# A nanobody against ester cyclase

The surface of ester cyclase covered by this nanobody was largely hydrophobic, combining helical leucine and phenylalanine side chains, a methionine-bearing loop and a glycine-rich stretch of accessible backbone. All structures and binding outcomes described here were computed, not measured.

Target sequence: MTATEKNKAVTRRFWEEVFNGRELSLIDELFTTDWVYHGVGGQKIYGLKGLKQFLTDYYTAFPDIQVKVENLIAEGDKVVSHVISHGTHKGELMGIAPTGKQVTVPVICISRFEGDKIVEDWEIIDLFGMLQQLDVIPSPGQK

Starting nanobody: DVQLVESGGGLVQPGGSLRLSCAASESNFDIGILAWYRQGPGEQRELVAVIDSSGSTAYADSVKGRFTISRDNAKNMVYLLMSNLRPEDTAVYYCNRLFRGPWGQGTQVTVSS

In silico complex, binder last:
């Protein structure tokens, strides 16, 4: 396998086995210990304890959350993931009490590899779209 | 963690106005995406307004057209201008970073005739 094919395989294992399968013990195998995450609004998370807590917070808010991998594109030491997340809002998130609403949220994530492990991630999500689906702000066609 | 501090609440008559302020406890901290929330007596905390780092805004339907969220990046401050206040706007108002951060003590807004 080429390096880019290997990197895409690691990325798919993260989404399918770790995120969807809840196999958090695999994080130590797929990510470096000095891993860094860059999120919406300049949010940063450092290290694998932080990653595990980040995922646990999402599972608390959306216990049924699953992602569908729409596309993986690799170039050099990077993989771009286009995923669509689906979940039901059953726990507090973003200061919002559970609404019981279902959400579908597109996500773009860029993962940088060092060797065969992920060392850095940048993530963008459709935040305002999610808030609209939770019915806490109006949809664009509603005035 | 850096604390966000709310101020500017008070007692006001219906139809009145108030400006709430939100500041980080450390002046060099990037607030990022910030939201104002409110919690009335016996109610759950609800989102009121959100502003991202580019200045894009969104509002809950109950306050749209009456409230304006704004930010001053040079001062690292976020504001909520509340106009045409109603008794239903009576609540403790909180600011927080949308994804993370501890809750502050809030600032009480009371709209009473």
């Amino acid at each position: 396998m080429t390096a880019t094919e290997k990197n895409k395989a690691v990325t798919r294992r993260f989404w399918e086995e770790v995120f969807n399968g809840r196999e958090l013990s695999l994080i130590d195998e797929l990510f470096t210990t000095d891993w860094v995450y860059h999120g919406v609004g300049g949010q940063k998370i450092y290290g694998l304890k932080g990653l595990k807590q980040f995922l646990t917070d999402y599972y608390t808010a959306f216990p049924d959350i699953q992602v569908k991998v729409e596309n993986l594109i690799a170039e050099g030491d990077k993989v771009v993931s286009h995923v669509i997340s689906h979940g039901t809002h059953k726990g507090e998130l973003m200061g919002i009490a559970p609404t019981g609403k279902q959400v579908t949220v597109p996500v773009i994530c860029i993962s940088r590899f060092e060797g065969d492990k992920i060392v850095e991630d940048w993530e963008i999500i459709d935040l305002f779209g999610m808030l609209q689906q939770l019915d806490v702000i109006p949809s664009p066609g509603q005035k | 963690d850096v604390q966000l501090v709310e101020s500017g609440g008070g007692l006001v008559q219906p139809g009145g106005s108030l400006r709430l302020s939100c500041a980080a406890s450390e002046s060099n901290f990037d607030i990022g995406i910030l939201a104002w929330y409110r919690q009335g007596p016996g109610e759950q905390r609800e989102l009121v307004a959100v502003i991202d780092s580019s200045g894009s805004t969104a509002y809950a339907d109950s306050v749209k057209g009456r409230f304006t969220i704004s930010r001053d990046n040079a001062k690292n401050m976020v504001y909520l201008l509340m106009s045409n206040l109603r008794p239903e706007d009576t609540a403790v108002y909180y600011c927080n970073r949308l994804f993370r951060g501890p809750w502050g003590q809030g600032t009480q807004v009371t709209v009473s005739s």

Numbering runs sequentially along each chain, without an antibody scheme, and residues are the binder's unless assigned to the target. Initially, Ile33 in CDR1 and Leu98 and Phe99 in CDR3 gathered around target Val40, Met94 and Leu127. In CDR2, Val50 met target Phe128 and Ala58 met target Ile137. Each mutant was made from the running best, and its substitutions were kept only if it ranked better.

## Glutamate in place of Gly32, arginine in place of Leu98

This mutant ranked far worse than the starting design. Gly32 had grazed target Gly41, and Leu98 had rested against target Met94 and Leu127. A charge probably suited that nonpolar patch poorly, but the mutant could not be placed reliably, so its contacts were unknown.

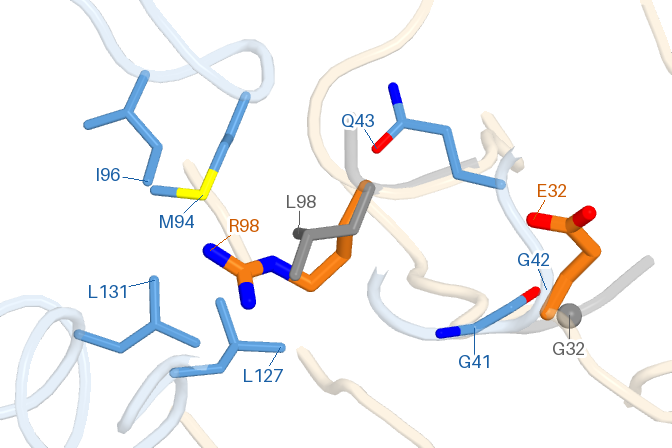
Glu32 and Arg98 overlaid on the earlier pose near target Gly41, Met94 and Leu127, with old side chains gray, new ones orange and target residues blue. Dashes in these pictures mark polar contacts in a single prediction; a bond that most other predictions lack is treated as absent in the text.

## Valine in place of Ile33, phenylalanine in place of Leu98

The ranking was essentially unchanged, and the starting design stayed. Val33 lost target Val40, while Phe98 kept target Met94 and Leu127 and also reached Leu131. The loss and gain may have offset each other.

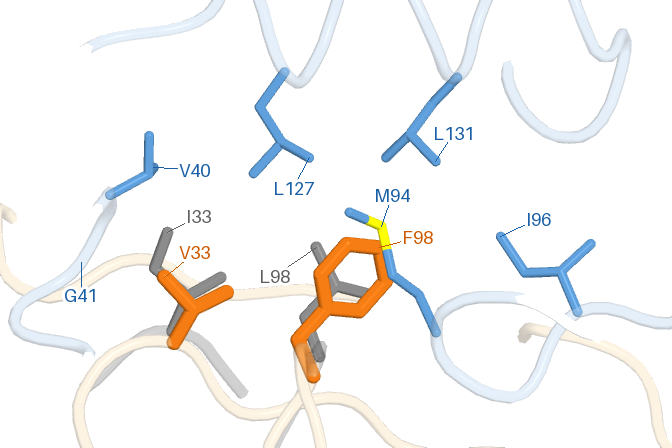
Val33 and Phe98 beside target Val40, Met94, Leu127 and Leu131.

## Threonine in place of Ile33, lysine in place of Ser56

This pair was expected to help and became the running best. Ser56 had scarcely reached target Phe128, whereas Lys56 lay against it, plausibly through its methylene chain, and Asp52 joined in. These gains may have outweighed Thr33's looser contact with target Gly41 and Leu127, its loss of target Val40, and Leu47's departure from target Val136.

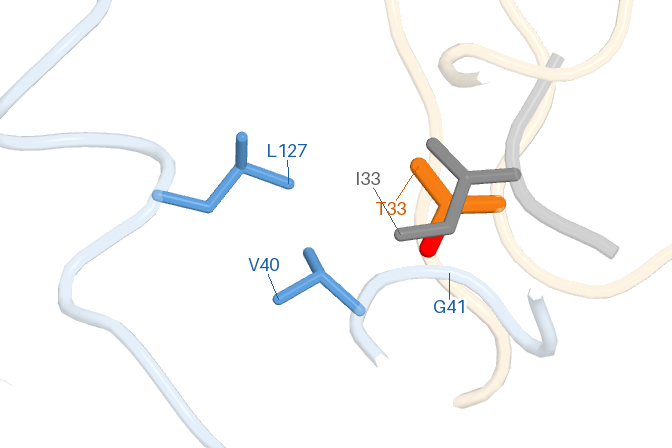
Threonine in place of Ile33, near target Val40, Gly41 and Leu127.

## Asparagine in place of Asp52 and Tyr59, glutamate in place of Leu98, glycine in place of Phe99

The combination ranked far worse. Gly99 gave up phenylalanine's packing against target Val40, Gln43 and Met94, while Glu98 left target Leu127 and brought a charge beside target Val40 and Met94. The asparagines changed little. New hydrogen bonds from Lys64 and Arg97 to the target backbone apparently could not repay the lost hydrophobic cover.

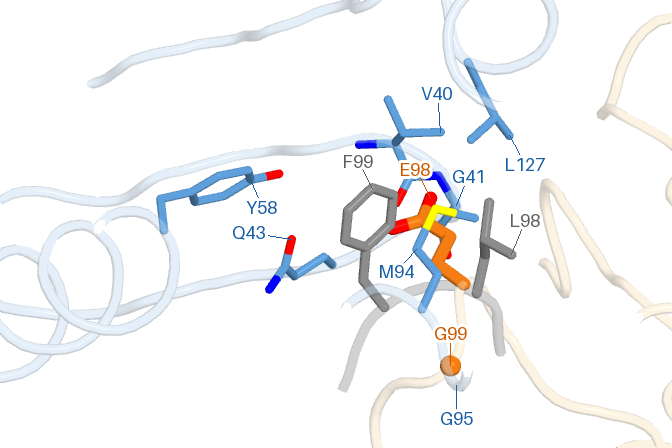
Glu98 and Gly99 facing target Val40, Gln43, Met94 and Leu127.

## Serine in place of Asp52, lysine in place of Arg97

These substitutions were expected to hurt. The shorter Ser52 lost most of aspartate's contact with target Phe128. That seemed the likelier cause, since Lys97, like the arginine before it, only skimmed the region around target Gly42.

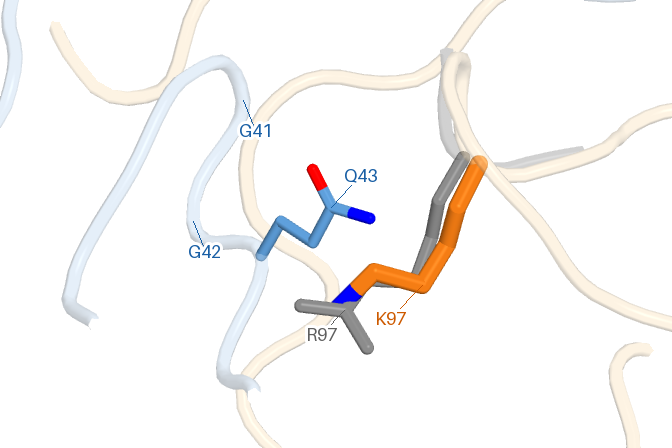
Lysine in place of Arg97, near target Gly41, Gly42 and Gln43.

## Serine in place of Thr33, arginine in place of Lys56, leucine in place of Tyr59, histidine in place of Phe99

This mutant ranked about level with the running best and was not kept. His99 retained target Gln43 but lost target Val40 and Met94. In possible compensation, Ser33 settled against target Gly41 and Val50 reached target Leu131. Arg56 still covered target Phe128, and position 59 remained peripheral.

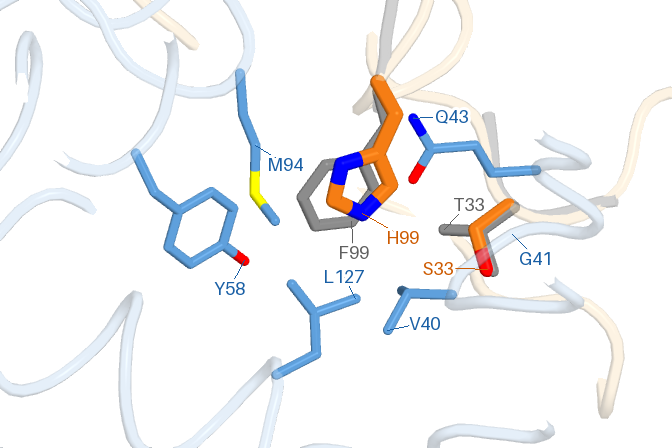
Ser33 and His99 with target Val40, Gly41, Gln43 and Met94.

## Proline in place of Gly32, asparagine in place of Asp52 and Tyr59, aspartate in place of Phe99

The ranking worsened. Pro32 pressed closer to target Gly41, and both asparagines preserved the earlier contacts. Asp99 hydrogen-bonded to the backbone of target Gln43 but abandoned target Val40 and Met94, suggesting that a polar bond was a poor exchange for aromatic packing.

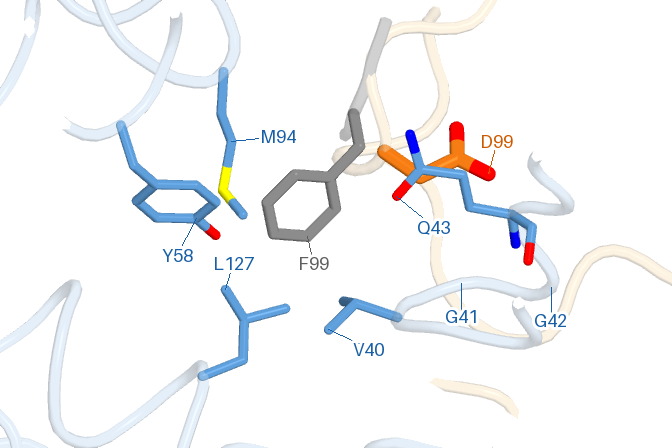
Aspartate in place of Phe99, among target Val40, Gln43 and Met94.

## Threonine in place of Gly32, alanine in place of Val50

This pair ranked worse. Thr32 remained marginal, although its CDR1 neighbors gained contacts with target Gly42 and Leu127. Ala50 still met target Phe128, so the contacts did not explain the decline, though alanine may have covered the ring less fully.

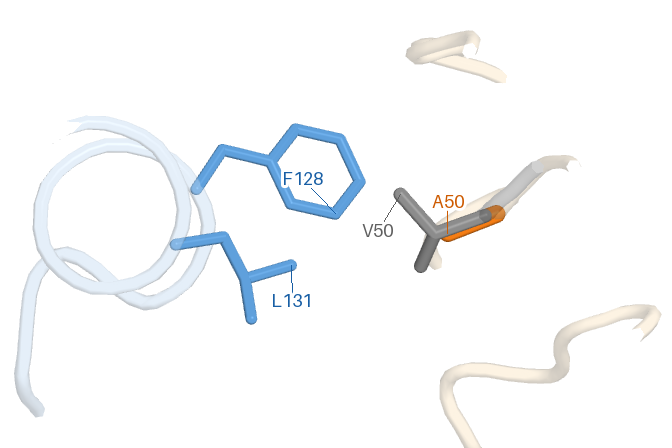
Alanine in place of Val50, beside target Phe128 and Leu131.

## Tryptophan in place of Lys56, valine in place of Phe99

Together these were expected to hurt greatly. Trp56 stayed on target Phe128, but Asp52 lost its contact there, perhaps crowded out by the indole. Val99 held target Val40 and Gln43 yet fell short of target Met94.

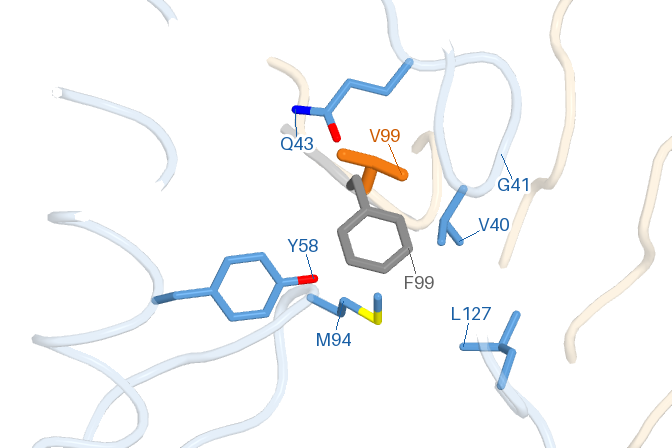
Valine in place of Phe99, with target Val40, Gln43 and Met94.

## Tyrosine in place of Asp52, phenylalanine in place of Thr57, threonine in place of Arg97, glycine in place of Arg100

The mutant ranked far worse. Previously, Asp52 had leaned on target Phe128 and Arg100 had formed a salt bridge with target Asp57, while Thr57 and Arg97 made only glancing contacts. No dependable binding geometry emerged, leaving the cause unresolved.

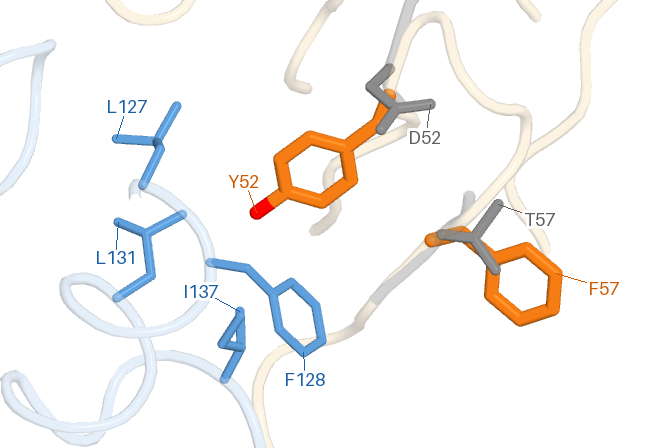
Tyr52 and Phe57 shown with target Leu127, Phe128, Leu131 and Ile137.

## Aspartate in place of Thr57, lysine in place of Arg100

The expected effect was neutral, and the running best stood. Binder position 57 still only brushed target Phe128. Lys100 lost the salt bridge to target Asp57 and found no lasting partner, suggesting that the bridge had contributed little.

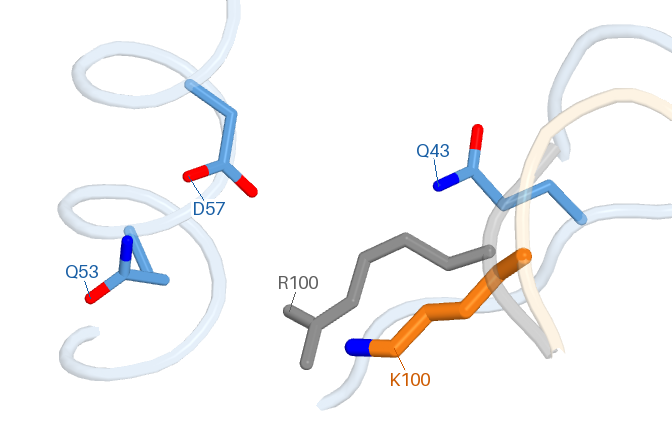
Lysine in place of Arg100, with target Gln43, Gln53 and Asp57.

## Alanine in place of Gly32, proline in place of Arg100

This mutant ranked better, and both substitutions were carried forward. Pro100 traded the salt bridge for packing against target Met94 and Gly95, and may have stiffened CDR3. Ala32 itself hardly touched the target, but Ile31, Leu47 and Phe99 gained contacts with target Gly42, Leu131 and Leu93, respectively.

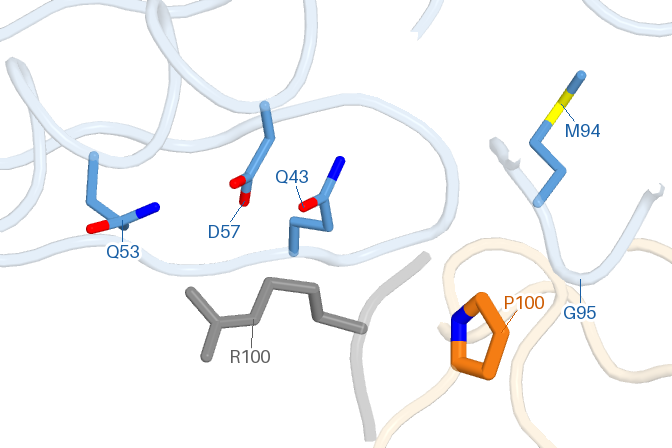
Proline in place of Arg100, with target Asp57, Met94 and Gly95.

## Tryptophan in place of Lys56, methionine in place of Pro100

The pair was expected to hurt. Trp56 kept target Phe128, and Met100 kept target Met94 and Gly95. However, Leu47, Asp52 and Phe99 lost target Leu131, Phe128 and Leu93, respectively, so added bulk or flexibility may have disturbed the surrounding fit.

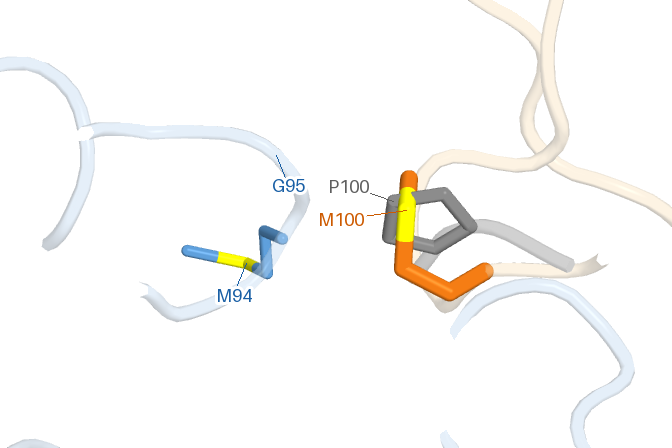
Methionine in place of Pro100, beside target Met94 and Gly95.

## Glutamine in place of Ala32, arginine in place of Lys56 and Pro100, leucine in place of Ala58

A far worse ranking followed. Arg100 forfeited proline's hold on target Met94 and Gly95, and the contacts with target Leu93 and Leu131 made by Phe99 and Leu47 also lapsed. Gln32, Arg56 and Leu58 kept their predecessors' partners, though leucine may have been too large beside target Phe128 and Ile137.

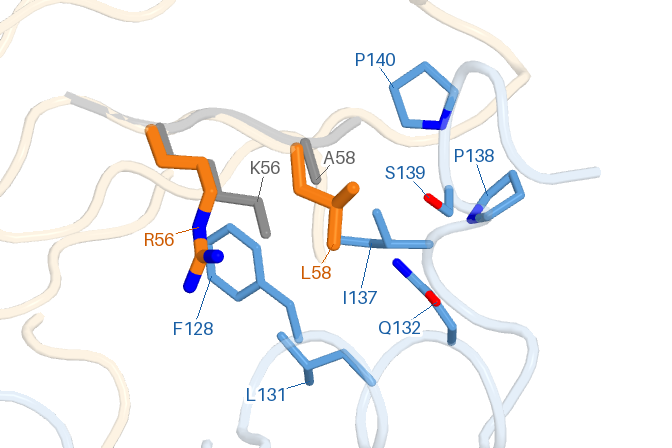
Arg56 and Leu58 near target Phe128 and Ile137.

## Glutamine in place of Ile31, methionine in place of Ala58

This mutant ranked worse. Gln31 loosened the contact with target Gly42, while Met58 extended beyond target Phe128 and Ile137 to Gln132. Either weaker CDR1 packing or crowding at position 58 could have outweighed that extra reach.

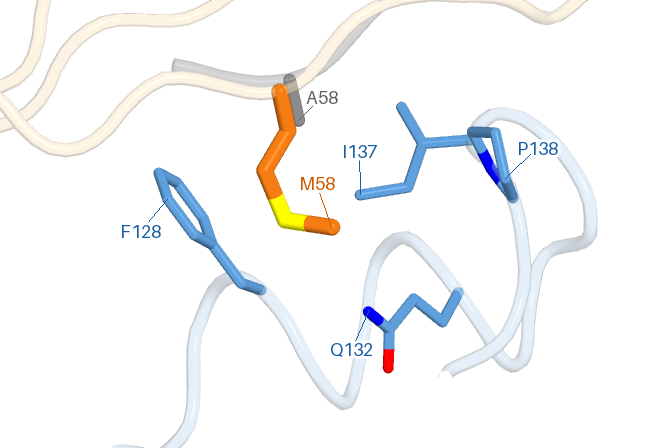
Methionine in place of Ala58, with target Phe128, Gln132 and Ile137.

## Isoleucine in place of Thr33, methionine in place of Asp52 and Thr57, leucine in place of Lys56

These substitutions were expected to hurt substantially. In the running best, Thr33 touched target Leu127 and shared a backbone-to-backbone hydrogen bond with target Gly41. Ile33 lost both while regaining target Val40. Met52 and Leu56 stayed on target Phe128 and Met57 remained marginal, so the added hydrophobicity gave these CDR2 positions no new partners.

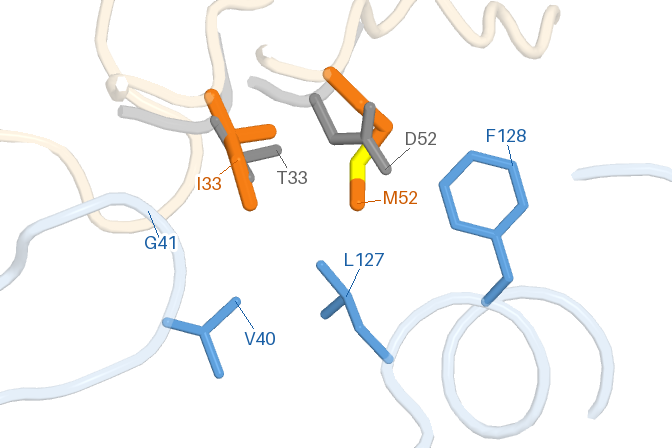
Ile33 and Met52 with target Val40, Gly41, Leu127 and Phe128.

## Isoleucine in place of Val50, Thr57 and Leu98, glycine in place of Ala58

The mutant ranked better and became the running best. Ile50 added target Leu131 to valine's contact with target Phe128, while Gly58 drew back from target Phe128 and Ile137, and Ile57 stayed peripheral. Ile98 kept target Met94 but released target Leu127. Elsewhere, Phe99 gained target Tyr58, as Leu47 left target Leu131 and Pro100 left target Gly95. Shifting bulk from position 58 to 50 may have improved the fit.

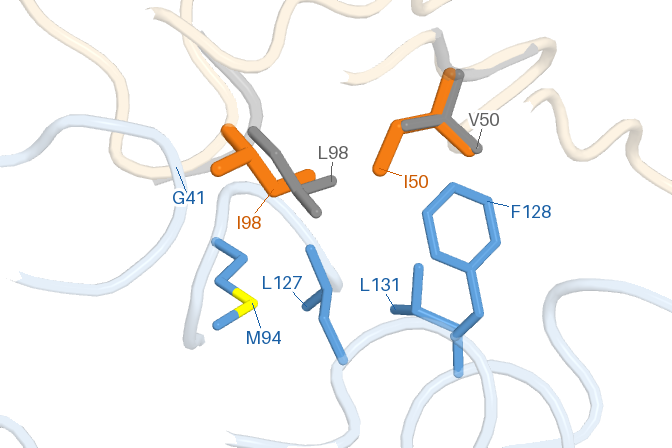
Ile50 and Ile98 with target Met94, Leu127, Phe128 and Leu131.

## The resulting design

That last mutant was the best overall, ranking far better than the start, with a confidently predicted interface. It carried Ala32, Thr33, Ile50, Lys56, Ile57, Gly58, Ile98 and Pro100.

Final sequence: DVQLVESGGGLVQPGGSLRLSCAASESNFDIATLAWYRQGPGEQRELVAIIDSSGKIGYADSVKGRFTISRDNAKNMVYLLMSNLRPEDTAVYYCNRIFPGPWGQGTQVTVSS

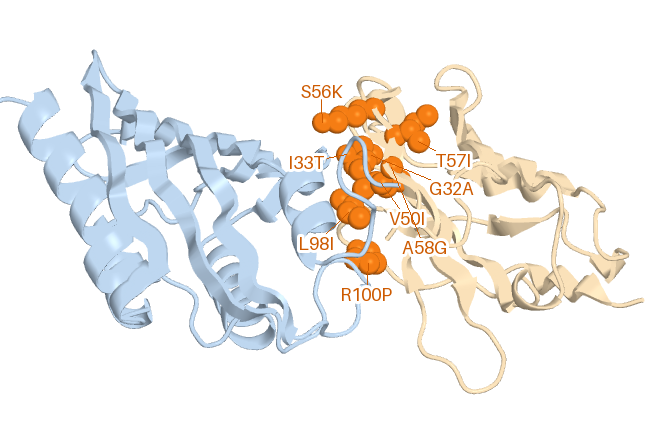
The final complex, with the target pale blue, the binder pale orange and side chains that differ from the start as orange spheres.

## What the target asked of a binder

Because substitutions always came in groups, preferences at single positions remained inferences. Around target Met94, the predictions favored a nonpolar residue at 98, proline at 100 and an aromatic ring at 99, where phenylalanine also reached target Val40, Gln43 and Tyr58. Framework Tyr37 hydrogen-bonded to the backbone of target Met94, and Leu47 covered target Val136.

Around target Phe128, they favored a branched hydrophobic residue at 50, aspartate at 52, a long, slender side chain such as lysine at 56, and a small residue at 58. Along target Gly41 and Gly42, they favored Ile31, a small residue at 32, and threonine at 33 with its backbone hydrogen bond.

Designs fared worse with a charge at 98, no ring at 99, tryptophan at 56, a replacement for Asp52, or added bulk at 32 or 58. Overall, the predictions favored closely fitted nonpolar packing over sheer size or polar bonds gained at its expense.